Client: The target is a bacterial XRE-family transcriptional regulator, possibly just one domain of it: MSREARSRFGNRVRILRQEKQMTQEALAELTGKSVEHISFIERGERAPSFAMILKLAEVLEISV

The starting design is an 85-residue minibinder: MSEADREVAEELIDSYIEEAKTASDAEASKSARRLVLVLRHILHLSPEQILRLFKQRARKRLSSGESVKDVIRRARKAIAEVEAQ

Here is the predicted structure of the unmutated complex.
Amino acid sequence: MSREARSRFGNRVRILRQEKQMTQEALAELTGKSVEHISFIERGERAPSFAMILKLAEVLEISV
Amino acid sequence: MSEADREVAEELIDSYIEEAKTASDAEASKSARRLVLVLRHILHLSPEQILRLFKQRARKRLSSGESVKDVIRRARKAIAEVEAQ
Repeated sequence: MSREARSRFGNRVRILRQEKQMTQEALAELTGKSVEHISFIERGERAPSFAMILKLAEVLEISV
Repeated sequence: MSEADREVAEELIDSYIEEAKTASDAEASKSARRLVLVLRHILHLSPEQILRLFKQRARKRLSSGESVKDVIRRARKAIAEVEAQ
């Protein structure tokens, strides 16, 4: 995943989390990751694993 | 669809295909549905774009026609389920 791809994906995760009025700490707890890990993903500094992406889908209630 | 969004989608579909090789049909079907949710709602891909990408990646990455058919079947079902909600 390129830097541009990580940045776009991370930004969309951040927007969706904020729309659900969820803190990074809350998302970290629900996904079993550190707050630092969530922050890296949202800033595009780290690519999430496939398992993490599927977990994000579940936690952020994007089924609608 | 932006090049960055296509890159993410292709990487996710490739990862799904690799994990599905050793997953049960039930596990692979569940993962396909969750992946389609991401592709629809985070990446904003259309159902048609999603199916096209699943077909392209499965045909490129799998040597068995039966394995390709399985991936496509699960993708079609997952798309239908997500669109019905």

Where do they meet?

Consultant: Two binder helices cover a hydrophobic patch that includes target Phe9, Phe50 and Ile53, bordered by charged Arg8, Arg12 and Glu58. All structures and outcomes here are computed predictions, not measurements.

Client: The first candidate changes binder glutamate 7 to alanine. In helix 1, the glutamate touches target Met1 and hydrogen-bonds to target Ser2. What happens?

Consultant: The mutation is predicted to be harmful and is dropped. Ala7 makes no steady contact, and hydrogen bonds to target Arg8 and Arg12 also disappear. The glutamate probably helps anchor the target's N-terminus.

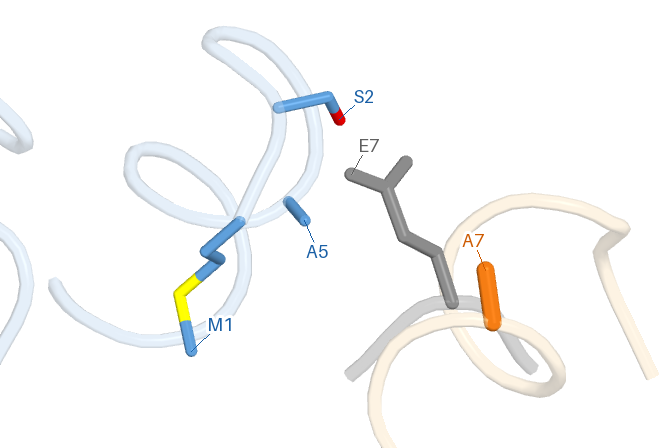
Glutamate 7 to alanine beside target Met1, Ser2 and Ala5, with the old side chain gray, the new one orange and target residues blue. Only one of the repeated predictions is pictured each time, with dashes for its possible hydrogen bonds; the text goes by what most predictions agree on, which may be fewer bonds.

Client: What about leucine 12 to valine, where helix 1 meets target Ile53?

Consultant: It scores level with the start, so Leu12 stays. Valine still reaches Ile53, which may be why the smaller side chain is tolerated.

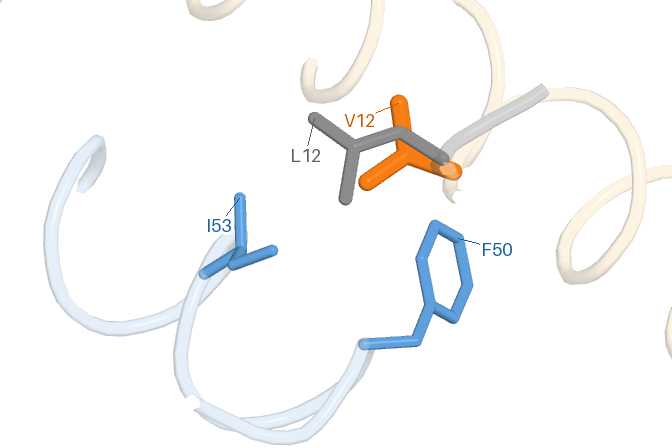
Leucine 12 to valine, with target Phe50 and Ile53.

Client: In helix 2, position 37 only grazes target Ile62. How does leucine 37 to arginine fare?

Consultant: There is no predicted change, and it is not kept. Arg37 hydrogen-bonds to the Ile62 backbone, but binder Leu43 loses target Phe9, perhaps offsetting that.

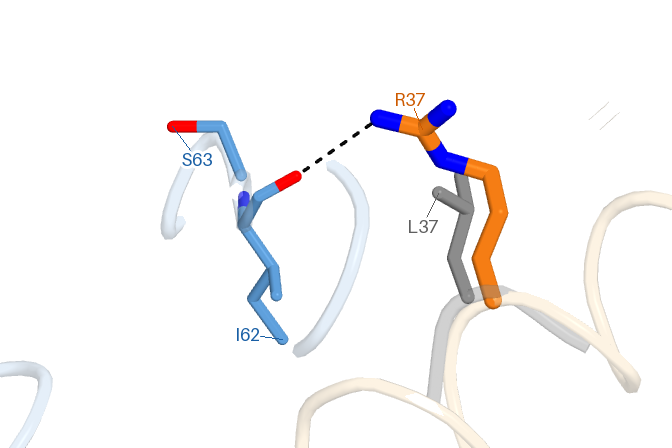
Leucine 37 to arginine, with target Ile62 and Ser63.

Client: Next come aspartate 5 to leucine and leucine 35 to isoleucine together. Asp5 in helix 1 forms salt bridges with target Arg8 and Arg12; Leu35 in helix 2 touches target Phe50.

Consultant: That is a large predicted loss, and both are discarded. The binder can no longer be placed reliably. Removing the charge facing two arginines is a plausible cause, but neither mutation is tested alone.

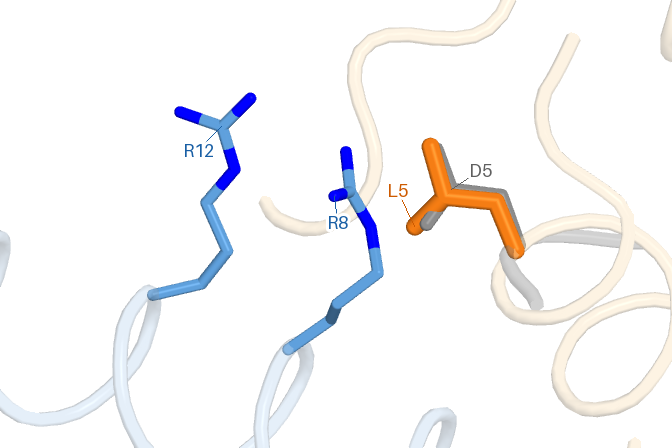
Aspartate 5 to leucine, with target Arg8 and Arg12.

Client: And glutamate 7 to aspartate with leucine 35 to histidine? The first sits against target Met1 and Ser2, the second against Phe50.

Consultant: This pair scores far below the start, which remains the best design so far. Its position on the target is uncertain. Aspartate may be too short for Ser2, or histidine too polar beside Phe50; the effects cannot be separated.

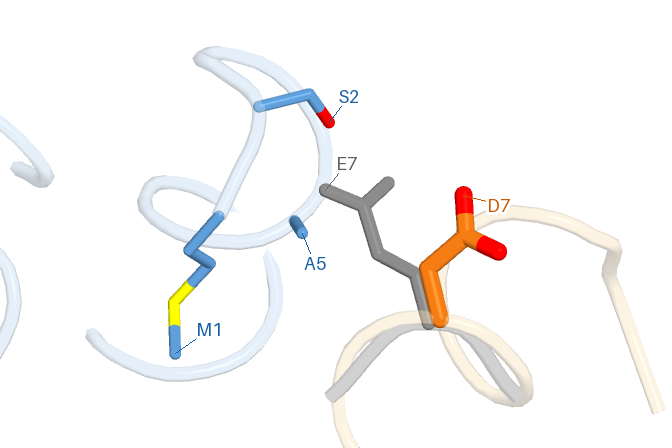
Glutamate 7 to aspartate, overlaid on the earlier design's pose, with target Met1, Ser2 and Ala5.

Client: What does arginine 34 to lysine do? This helix 2 arginine forms a salt bridge with target Glu58.

Consultant: The modelled interface improves, and Lys34 is carried forward. It keeps the bridge and also lies against target Leu54, while binder Ile42 reaches target Leu16. Lysine's slimmer tip may let its hydrocarbon stem settle closer.

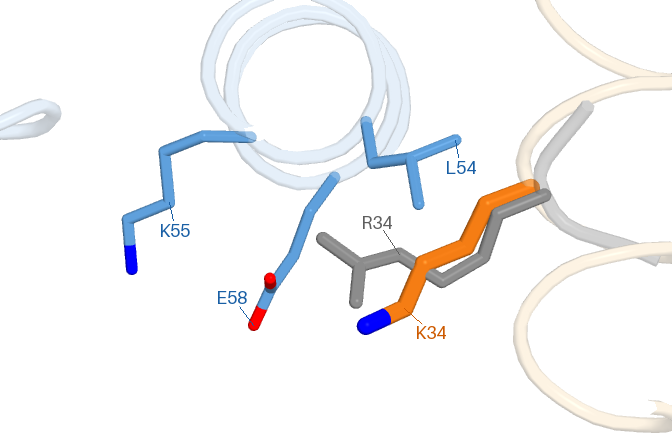
Arginine 34 to lysine, with target Leu54, Lys55 and Glu58.

Client: How about glutamate 19 to phenylalanine, where helix 1 rests on target Phe50?

Consultant: It brings a predicted gain and joins the best design so far. Phe19 touches the same residue, and an aromatic ring probably suits that nonpolar neighbor better than a carboxylate does. Farther along the helix, binder Glu7 picks up target Met1 and Ala5.

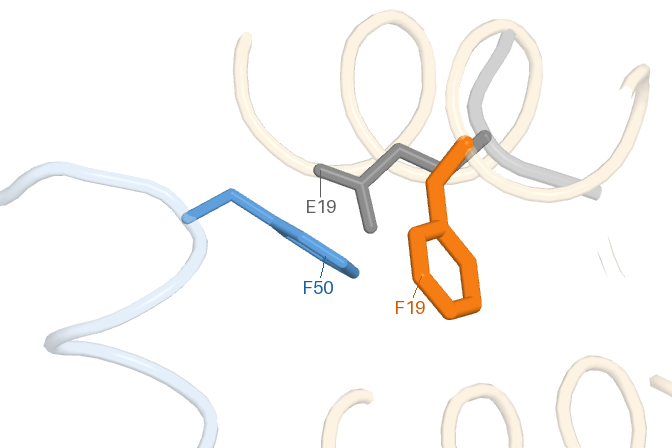
Glutamate 19 to phenylalanine, with target Phe50.

Client: Back at the position facing target Ile53, what about leucine 12 to phenylalanine?

Consultant: This is predicted to be helpful and is kept. Phe12 retains Ile53 and adds target Met1, Phe9 and Pro48, while helix 2 gains target Leu54 and Leu56. The ring seems to fill hydrophobic space that leucine and valine both leave open.

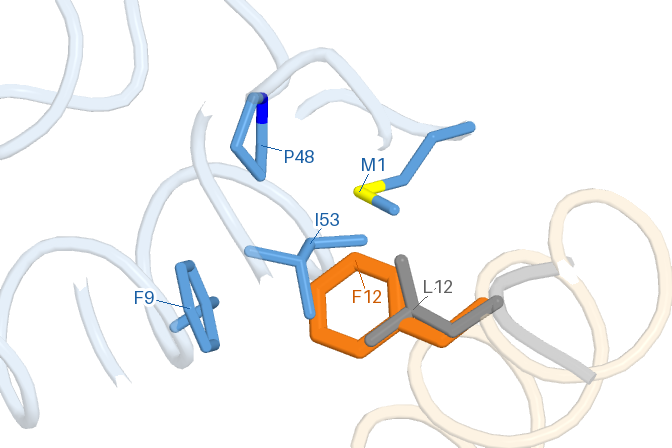
Leucine 12 to phenylalanine, with target Met1, Phe9, Pro48 and Ile53.

Client: Binder Lys34 now touches target Leu54 and Ala57 and pairs with Glu58. What follows from lysine 34 to tyrosine?

Consultant: The modelled interface deteriorates, so lysine stays. Tyr34 touches Ala57 and Glu58 but gives up the salt bridge and Leu54, and neighboring helix 2 contacts go too. Since arginine and lysine both make the bridge, positive charge likely matters here.

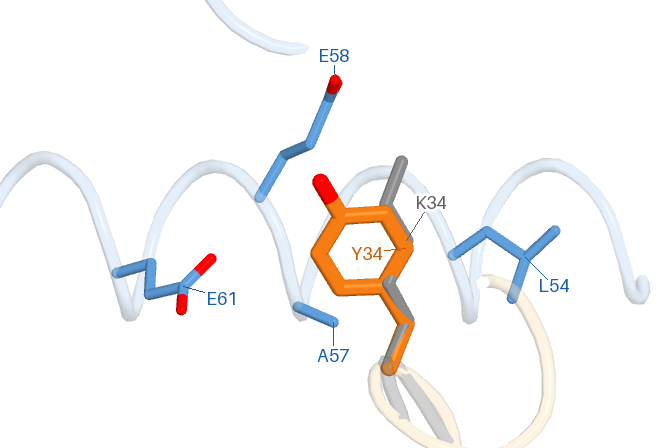
Lysine 34 to tyrosine, with target Leu54, Ala57, Glu58 and Glu61.

Client: And valine 8 to phenylalanine, in helix 1 among target Met1, Ala5 and Phe9?

Consultant: It scores about the same as the best design so far and is left out. The ring trades Ala5 for target Pro48 and Ile53, while binder Phe12 loses target Phe9. The two binder rings may compete for one space.

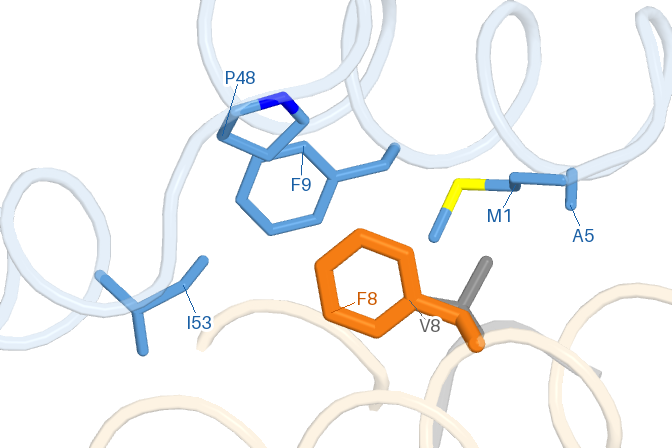
Valine 8 to phenylalanine, with target Met1, Ala5, Phe9, Pro48 and Ile53.

Client: What of histidine 44 to leucine, in a binder loop that just brushes target Arg12?

Consultant: It is predicted to be harmless, but is not adopted. Leucine hardly reaches Arg12 either, so this side chain probably contributes little.

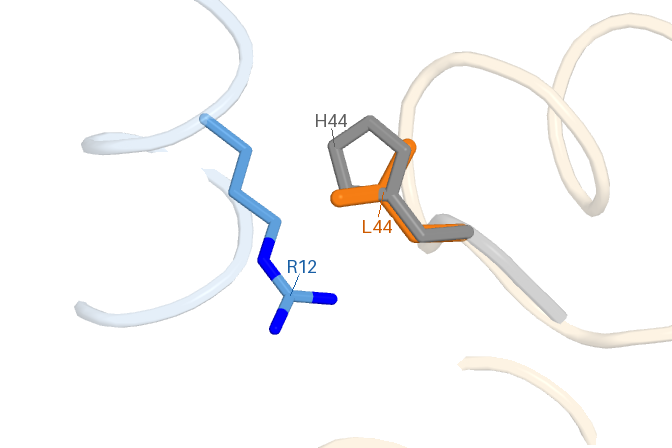
Histidine 44 to leucine, with target Arg12.

Client: Binder Leu37 now lies against target Ala57 and Glu61. How does leucine 37 to isoleucine compare?

Consultant: The prediction is essentially unchanged, and leucine remains. Ile37 adds target Leu60, but binder His41 loses that residue and binder Val38 loses target Leu56, apparently an even trade.

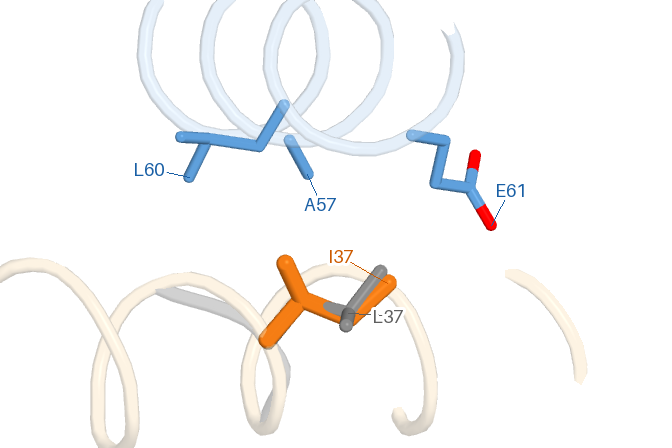
Leucine 37 to isoleucine, with target Ala57, Leu60 and Glu61.

Client: Another candidate combines leucine 37 to methionine, at that same spot, with leucine 43 to valine, where the end of helix 2 meets target Phe9.

Consultant: It scores above the best design so far, and both mutations are kept. Met37 shifts to target Leu60. Val43 holds Phe9 and restores a backbone hydrogen bond to target Arg12, and binder Val38 also reaches Phe9. The helix may sit more snugly, though neither mutation can take the credit alone.

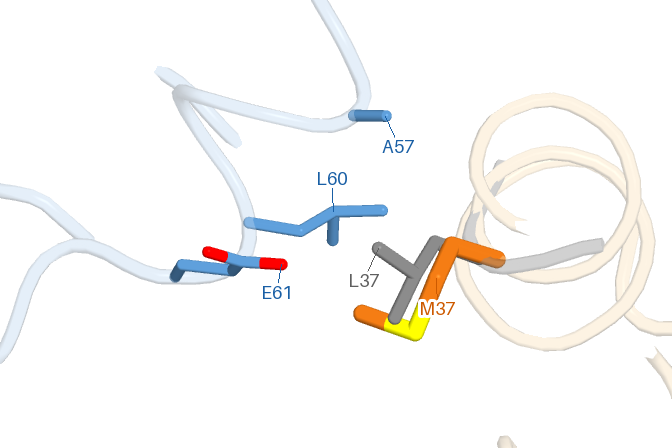
Leucine 37 to methionine, with target Ala57, Leu60 and Glu61.

Client: What about valine 8 to methionine, again facing target Met1, Ala5 and Phe9?

Consultant: Neither gain nor loss is predicted, so valine stays. Methionine touches the same residues while some contacts elsewhere slip. As with phenylalanine, extra size here seems to buy nothing.

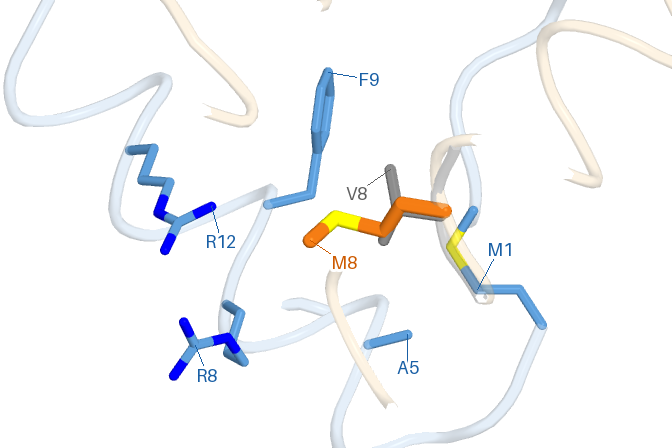
Valine 8 to methionine, with target Met1, Ala5, Arg8, Phe9 and Arg12.

Client: Now take glutamate 11 to phenylalanine with valine 38 to phenylalanine. Glu11 in helix 1 touches target Met1 and hydrogen-bonds to its backbone; Val38 in helix 2 sits among target Phe9, Ile53, Leu56 and Ala57.

Consultant: The modelled interface deteriorates sharply, and neither is kept. Phe11 touches Met1 without the hydrogen bond, and Phe38 loses Leu56 and Ala57. Either the missing bond or crowding could be responsible.

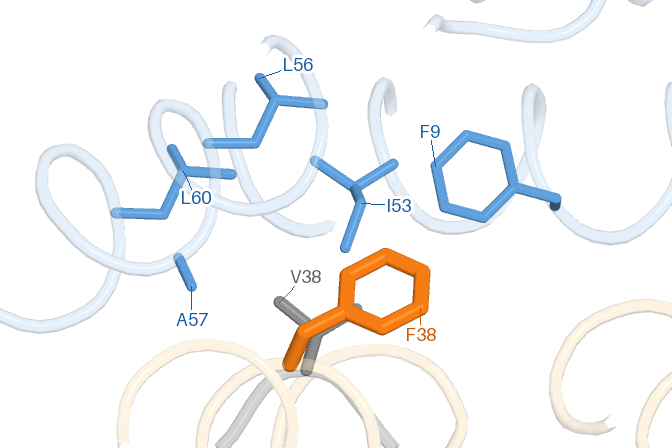
Valine 38 to phenylalanine in the paired candidate, with target Phe9, Ile53, Leu56, Ala57 and Leu60.

Client: And valine 38 to phenylalanine alone, in those same surroundings?

Consultant: It too is a large predicted loss and is discarded. Phe38 again holds only target Phe9 and Ile53, and binder Val8 and Phe12 both lose Phe9. The ring is probably too bulky for this pocket. It is enough to explain the previous loss, leaving the effect of Phe11 unresolved.

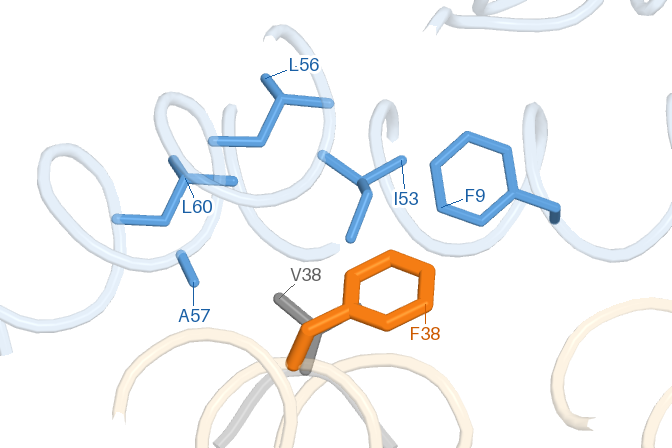
Valine 38 to phenylalanine alone, with target Phe9, Ile53, Leu56, Ala57 and Leu60.

Client: Which design comes out best overall?

Consultant: The one carrying Phe12, Phe19, Lys34, Met37 and Val43. It scores far above the start, with a confidently predicted interface: MSEADREVAEEFIDSYIEFAKTASDAEASKSARKLVMVLRHIVHLSPEQILRLFKQRARKRLSSGESVKDVIRRARKAIAEVEAQ

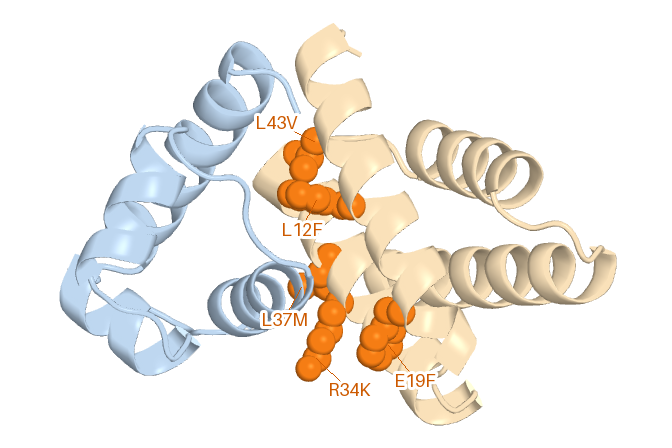
The final complex, with the target pale blue, the binder pale orange and side chains that differ from the start as orange spheres.

Client: So what does this target want from a binder?

Consultant: The predictions favor a hydrophobic center with side chains sized to fit. That means aromatic rings at binder position 12, against target Phe9, Pro48 and Ile53, and at 19, against target Phe50, but a compact valine at 38. Binder Met37 and Val43 are favored as a pair, and valine suffices at 8.

Around that center, they favor polar anchors: binder Lys34 beside target Glu58, binder Glu7 at target Ser2, and probably binder Asp5 facing target Arg8 and Arg12. They argue against a bulky ring at 38, tyrosine at 34 and alanine at 7. Changes at 5 and 35 call for caution, although their predicted losses come only from paired mutations.